Designing a nanobody against a DUF4325 domain-containing protein

Target, a DUF4325 domain-containing protein from Sphingobacteriaceae: MDLMISQVIDGNTAIAPSKGESVHEKIKQALIDQETVILDFTGMELMTTAFLNSAIGQLYAEFSTELLRDKLKIKWISQSDAVLLKKVTDTAKIYFANPADFEGNINERING

Starting nanobody, numbered sequentially along the chain: EVQLVESGGGLVQAGGSLRLSCVASGITIDDDQMAWYRQPPGNERDWVATIQGGDTKYADSVKGRFTVSRDNAKNTLYLQMNSLEPEDTATYYCWDALDDIWGQGTLVTVSS

In silico complex, binder last:
């Protein structure tokens, strides 16, 4: 399935996490349906790590790294946006590999 | 561990041809967005060509002379360079967009 980010968010600036959630839900549905997803970055002028984490980083909570590498592909991303995406996916892989550590840290901050 | 290794560079006379190879390890490059860049001596790295799935794009300076292709069975990206000019002298790098990873480069020197 080809999924054009600019069409999903109806624009070429991807800043808000809420717009990332719209992309996330479409990716998730396609992956549940056992489809390969190709994210199309054509026309994107501005992307933030907040958007990318909401859209893509959070997928690592529900899908294995192996499945995502195999079933989630990208096309027409700028080199500068690829740097941002790599930072997001690397962080997500670490976070969701050890969710108890992150949840424990949150609980300690709240309780302390 | 993802690694890209370029080869096939060397010294060639103007008007000659070379084929560069970029062998990927640690990933399968099927349908990945990949690109060739080059860095002329003393200059910045310039985009040369991109392949994504079956689609290709080329910088104006190489259009009609260079062809990017890929052999998925060998997990290898190629750059066929024909009608070489001295201005094509550069270190050539391959790049994988999904992982934002570069090879170490292969030097092409075109003599007049």
């Amino acid at each position: 399935m080809d999924l054009m980010i600019s069409q999903v968010i109806d624009g070429n600036t991807a800043i808000a996490p809420s717009k990332g959630e719209s992309v996330h839900e479409k990716i998730k549905q396609a992956l549940i349906d056992q489809e390969t997803v190709i994210l199309d970055f054509t026309g994107m002028e501005l992307m933030t790590t907040a958007f990318l984490n909401s859209a893509i980083g959070q997928l690592y909570a529900e899908f294995s790294t192996e499945l995502l590498r195999d079933k989630l592909k990208i096309k027409w991303i700028s080199q500068s946006d690829a740097v941002l995406l790599k930072k997001v996916t690397d962080t997500a892989k670490i976070y969701f590999a050890n969710p108890a550590d992150f949840e424990g840290n949150i609980n300690e901050r709240i309780n302390g | 561990e993802v690694q890209l290794v370029e080869s096939g560079g060397g010294l060639v006379q103007a008007g000659g041809s070379l084929r560069l190879s970029c062998v990927a390890s640690g990933i399968t490059i099927d349908d990945d967005q990949m690109a060739w860049y080059r860095q002329p001596p003393g200059n910045e790295r310039d985009w040369v060509a991109t392949i994504q799935g079956g689609d290709t794009k080329y910088a104006d300076s190489v259009k009609g002379r260079f062809t990017v292709s890929r052999d998925n069975a060998k997990n290898t990206l190629y750059l066929q360079m024909n009608s070489l000019e001295p201005e094509d002298t550069a270190t050539y790098y391959c790049w994988d967009a999904l992982d934002d990873i570069w090879g170490q480069g292969t030097l092409v020197t075109v003599s007049s």

All structures and binding outcomes here come from computation rather than experiment.

1. What is the expected binding outcome of Q33H relative to the starting sequence? Prediction: likely much impaired. In the binder's CDR1, Gln33 lies against target Trp76 and Ile77 and hydrogen-bonds to their backbone. With histidine, no reliable binding arrangement emerges, perhaps because the ring cannot reproduce the amide's bonding geometry.

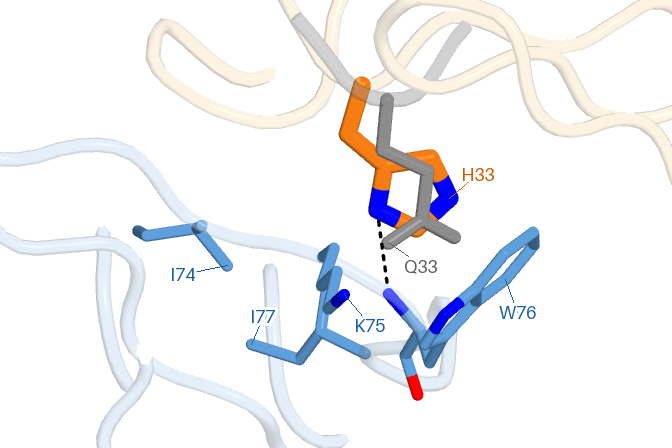
Q33H beside target Ile74, Lys75, Trp76 and Ile77, with the old side chain gray, the new one orange and target residues blue. Dashes in these pictures mark polar contacts in a single prediction; the text goes by what most predictions agree on, which may be fewer bonds.

2. Would Q52V make the binder better? Prediction: probably yes, by a large margin. Like glutamine, valine at this CDR2 position rests against target Lys75 and Trp76, although elsewhere binder Asp100 loses touch with target Ala82. A compact, less flexible side chain may fit here more readily. Q52V joins the parent sequence, the basis for subsequent designs.

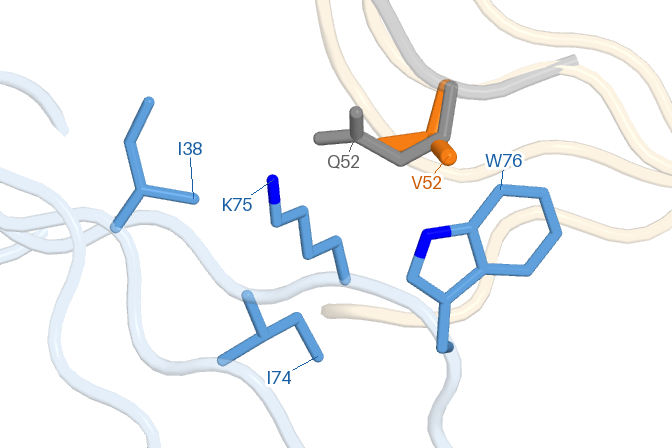
Q52V with target Ile38, Ile74, Lys75 and Trp76.

3. Were the binder to carry T28D, how would it fare? Prediction: likely on par with the parent sequence. Neither threonine nor aspartate at this CDR1 position keeps a lasting contact with the target, so the added charge seems to have no partner. Thr28 stays.

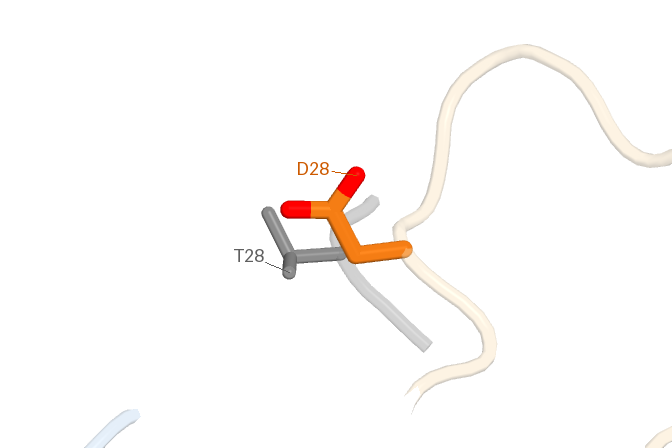
T28D, with no target residue close enough to draw.

4. Is D100E an improvement or a regression in binding? Prediction: an improvement. In CDR3, Asp100 hydrogen-bonds to Gln79 and touches Val83 and Lys86 along a target helix. Glutamate keeps these contacts and regains target Ala82, suggesting that its extra methylene gives useful reach. D100E is carried forward.

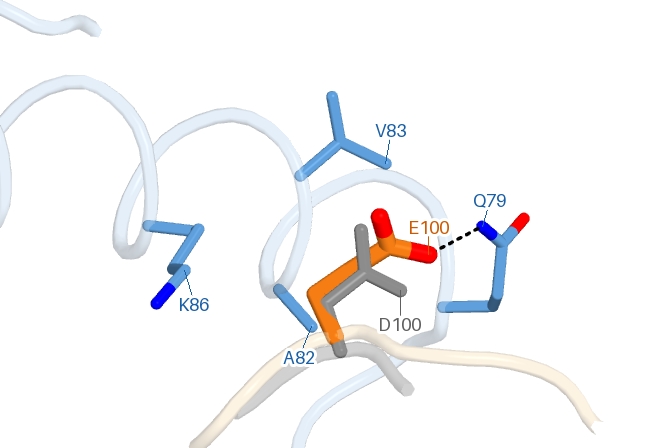
D100E with target Gln79, Ala82, Val83 and Lys86.

5. Is E100F likely to strengthen binding? Prediction: no, it probably weakens it greatly. Phenylalanine still touches target Lys86 and now meets Ile74 and Leu85, but gives up Ala82, Val83 and the hydrogen bond to Gln79. The ring's new nonpolar contacts apparently cannot repay those losses. Glu100 stays.

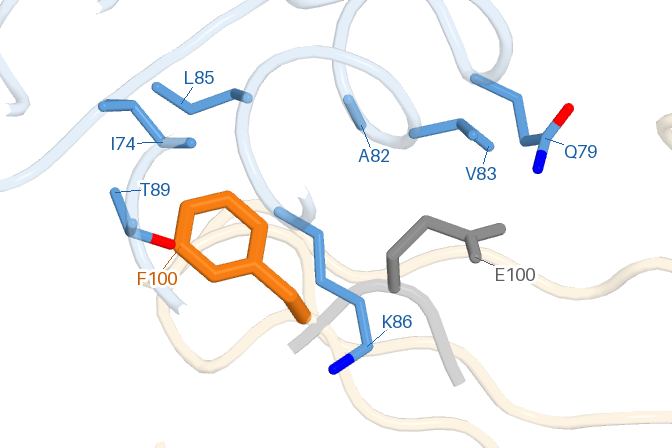
E100F with target residues including Ile74, Gln79, Leu85 and Lys86.

6. Which direction does binding move with Q33V? Prediction: sharply downward. In the parent sequence, Gln33 touches target Lys75 and Trp76 and bonds to the backbone of Trp76 and Ile77. Valine's side chain cannot form hydrogen bonds, which may be why this design cannot be placed on the target with confidence. Gln33 is retained.

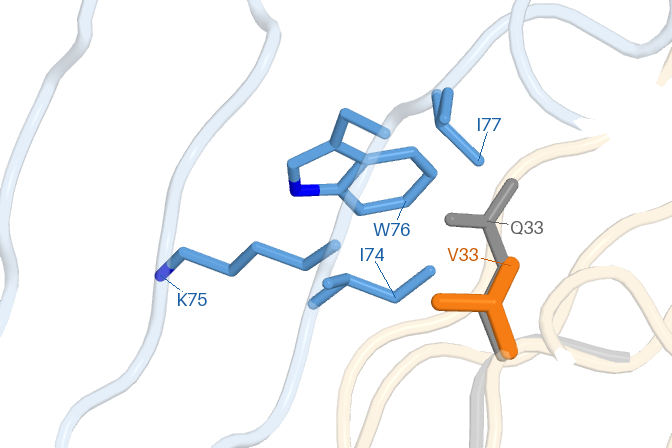
Q33V laid onto the earlier design's pose, with target Ile74, Lys75, Trp76 and Ile77.

7. What binding outcome is expected of T50I? Prediction: likely impaired relative to the parent sequence. Threonine and isoleucine at this CDR2 position both touch target Trp76, so the contacts leave the decline unexplained. The extra bulk or the missing hydroxyl could be responsible. Thr50 stays.

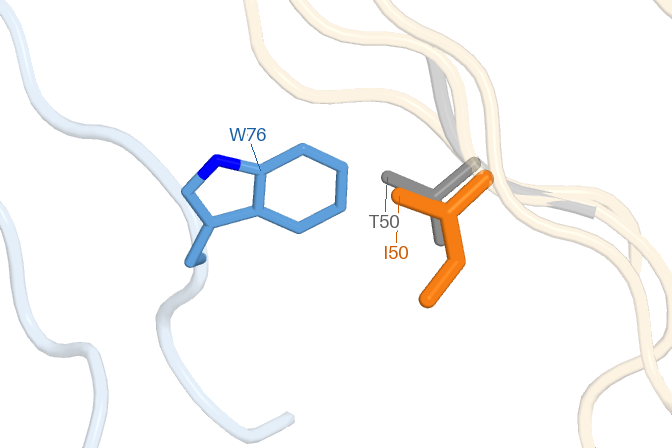
T50I with target Trp76.

8. Would D55F make the binder better? Prediction: probably not; it looks worse. Phenylalanine, like aspartate, leans on target Trp76 from CDR2. Elsewhere, binder Gln33 loses contact with target Lys75, and binder Asp99 loses its salt bridge to target Arg69, suggesting that the ring shifts how the nanobody sits. The substitution is dropped.

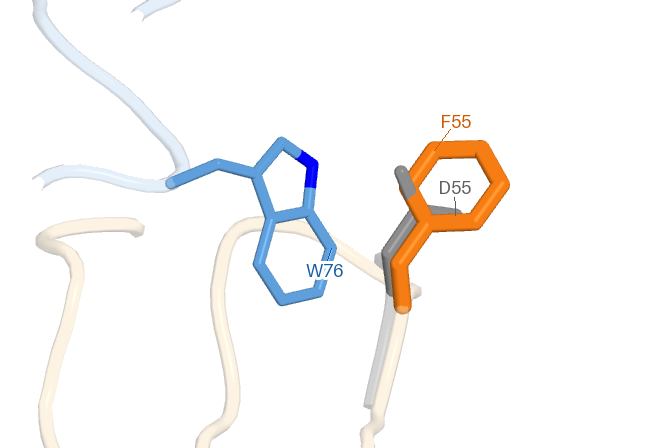
D55F with target Trp76.

9. How would a binder carrying Q33Y fare? Prediction: likely far worse than the parent sequence. Tyrosine lies against target Lys75, Trp76 and Ile77 but lacks glutamine's bonds to the backbone. Taken with the histidine and valine designs, this suggests that the position depends on a well-placed amide. Gln33 stays.

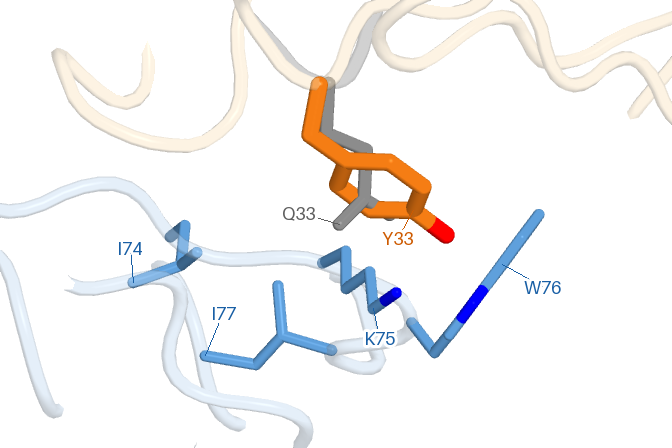
Q33Y with target Ile74, Lys75, Trp76 and Ile77.

10. In terms of binding, is D32A an improvement or a regression? Prediction: a regression. Asp32 in CDR1 forms a salt bridge with target Arg69, whereas the small, uncharged alanine makes no persistent target contact. Losing the charge pair is the likely cost, and Asp32 is kept.

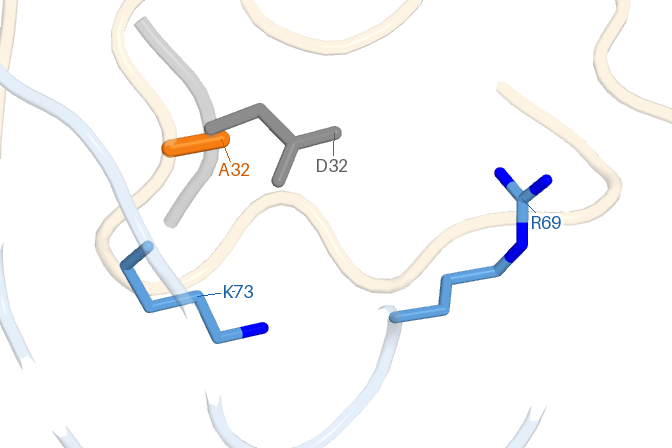
D32A with target Arg69 and Lys73.

11. Is I27T likely to strengthen binding? Prediction: no, it is probably neutral. Ile27 in CDR1 only grazes target Arg69, while threonine hydrogen-bonds to it. The new bond may simply replace bonds to water, leaving little net gain. Ile27 stays.

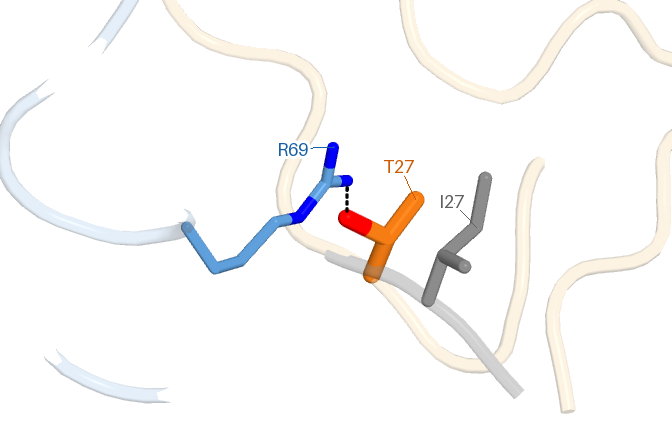
I27T with target Arg69.

12. Which way does binding move with L98W? Prediction: upward. Leu98 in CDR3 contacts target Arg69 and Ile74. Tryptophan keeps these and also reaches Leu72 on a target strand and Leu85 on a helix. Its broad indole ring plausibly covers more of this largely nonpolar patch. L98W enters the parent sequence.

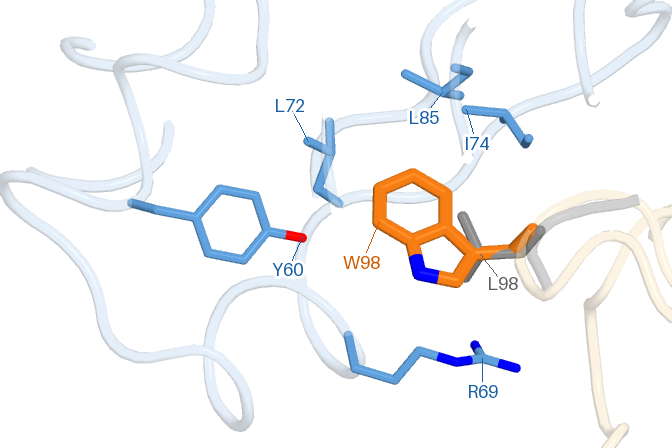
L98W with target Tyr60, Arg69, Leu72, Ile74 and Leu85.

13. What is the expected binding outcome of T28E? Prediction: likely comparable to the parent sequence. Threonine and glutamate both merely brush target Arg69. Even with an acid longer than the earlier aspartate, no salt bridge forms, and Thr28 remains.

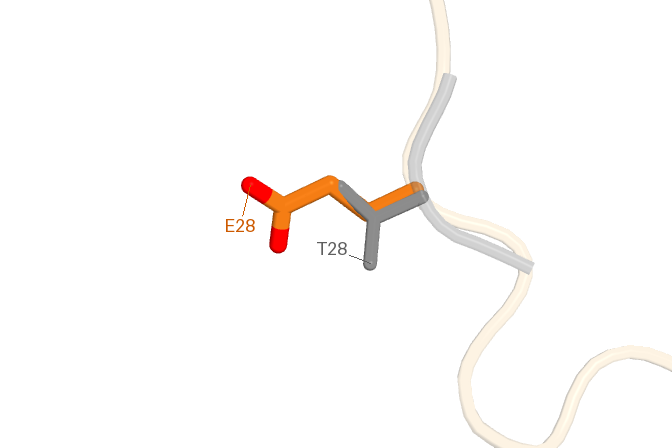
T28E, with no target residue near enough to be shown.

14. Would A97M make the binder better? Prediction: probably not; it looks far worse. Ala97 in CDR3 lightly touches target Ile74, Ile77 and Ala82, and methionine contacts them more fully. However, binder Gln33, Trp98 and Glu100 lose target Lys75, Leu85 and Ala82, respectively. The longer side chain probably overfills a tight space and pries its neighbours away. Ala97 stays.

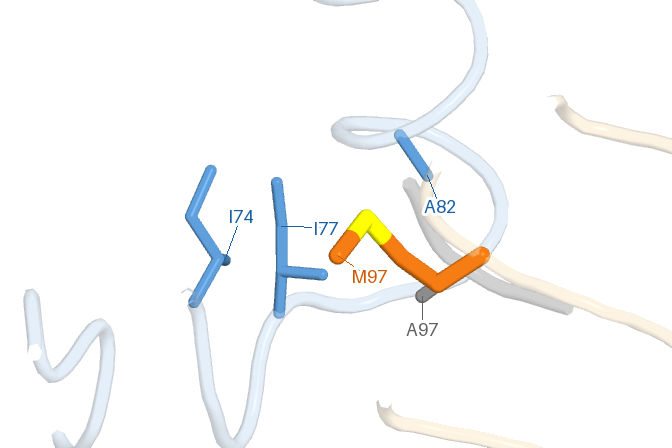
A97M with target Ile74, Ile77 and Ala82.

15. Were the binder to carry V52T, how would it fare? Prediction: likely on par with the parent sequence. Threonine has much the same branched shape as valine and keeps the contacts with target Lys75 and Trp76. Since its hydroxyl is tolerated, the earlier gain over glutamine seems to reflect size and shape more than hydrophobicity. Val52 is retained.

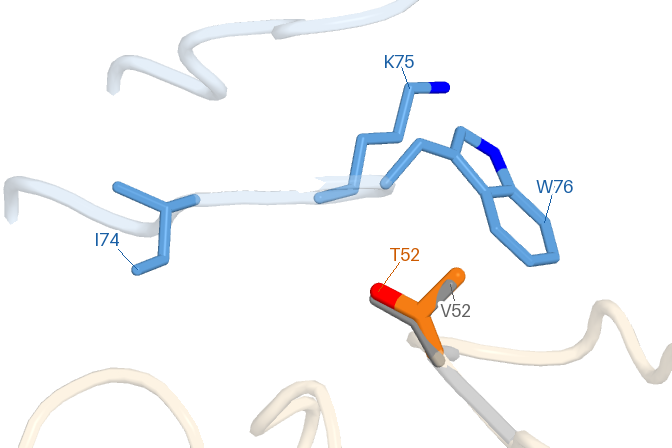
V52T with target Ile74, Lys75 and Trp76.

16. Is K57R an improvement or a regression in binding? Prediction: neither; it performs on par. Lysine and arginine are both long and positively charged, and either rests against target Trp76 from this CDR2 position. They appear interchangeable, and Lys57 stays.

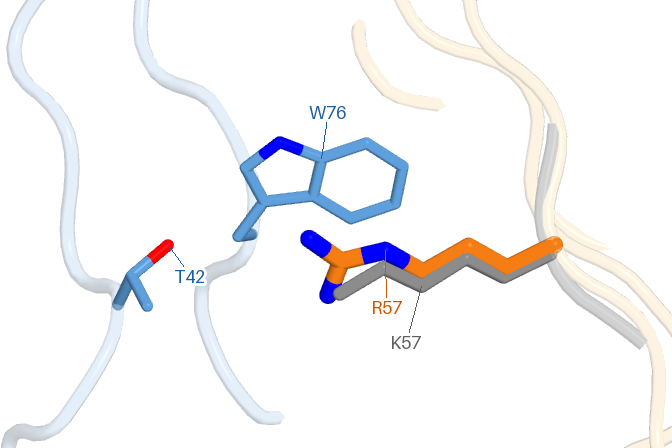
K57R with target Thr42 and Trp76.

17. Is D99Y likely to strengthen binding? Prediction: no, it is probably neutral. Asp99 in CDR3 forms a salt bridge with target Arg69, whereas tyrosine hydrogen-bonds to that arginine and lies against it. Meanwhile, binder Trp98 loses target Arg69, Leu72 and Leu85. Gains and losses may cancel, and Asp99 is kept.

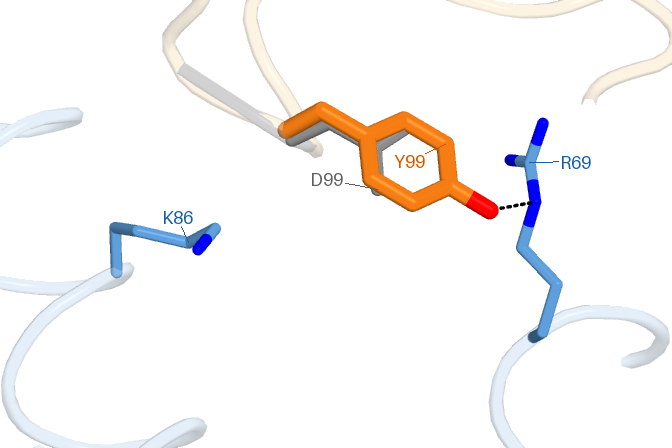
D99Y with target Arg69 and Lys86.

The best design overall is Q52V+D100E+L98W, which has a confidently modelled interface and is predicted to bind far better than the starting nanobody.

Final sequence: EVQLVESGGGLVQAGGSLRLSCVASGITIDDDQMAWYRQPPGNERDWVATIVGGDTKYADSVKGRFTVSRDNAKNTLYLQMNSLEPEDTATYYCWDAWDEIWGQGTLVTVSS

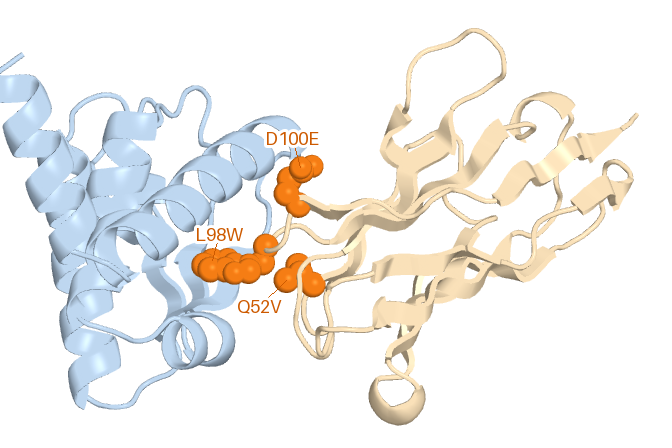
The whole final complex, with the target pale blue, the binder pale orange and the side chains of Q52V+D100E+L98W as orange spheres.

Against this target, the predictions favor a binder that holds the backbone of the Trp76 and Ile77 loop with Gln33. Around target Trp76, they favor a compact, branched valine or threonine at binder position 52, alongside Thr50, Asp55 and either lysine or arginine at 57. In CDR3, they favor a small alanine at 97, a broad tryptophan at 98 to cover target Leu72, Ile74 and Leu85, and glutamate at 100 to lie along the helix and hydrogen-bond to target Gln79. Binder Trp95 and Trp102 also touch that glutamine, though neither is varied here. Target Arg69 pairs with binder Asp32, whose charge appears to matter, and with Asp99, where tyrosine also serves.

The predictions argue most strongly against replacing binder Gln33, crowding position 97 with methionine or putting phenylalanine at 100. Isoleucine at 50, phenylalanine at 55 and alanine at 32 are also best avoided, while the substitutions tried at 27 and 28 offer no expected gain.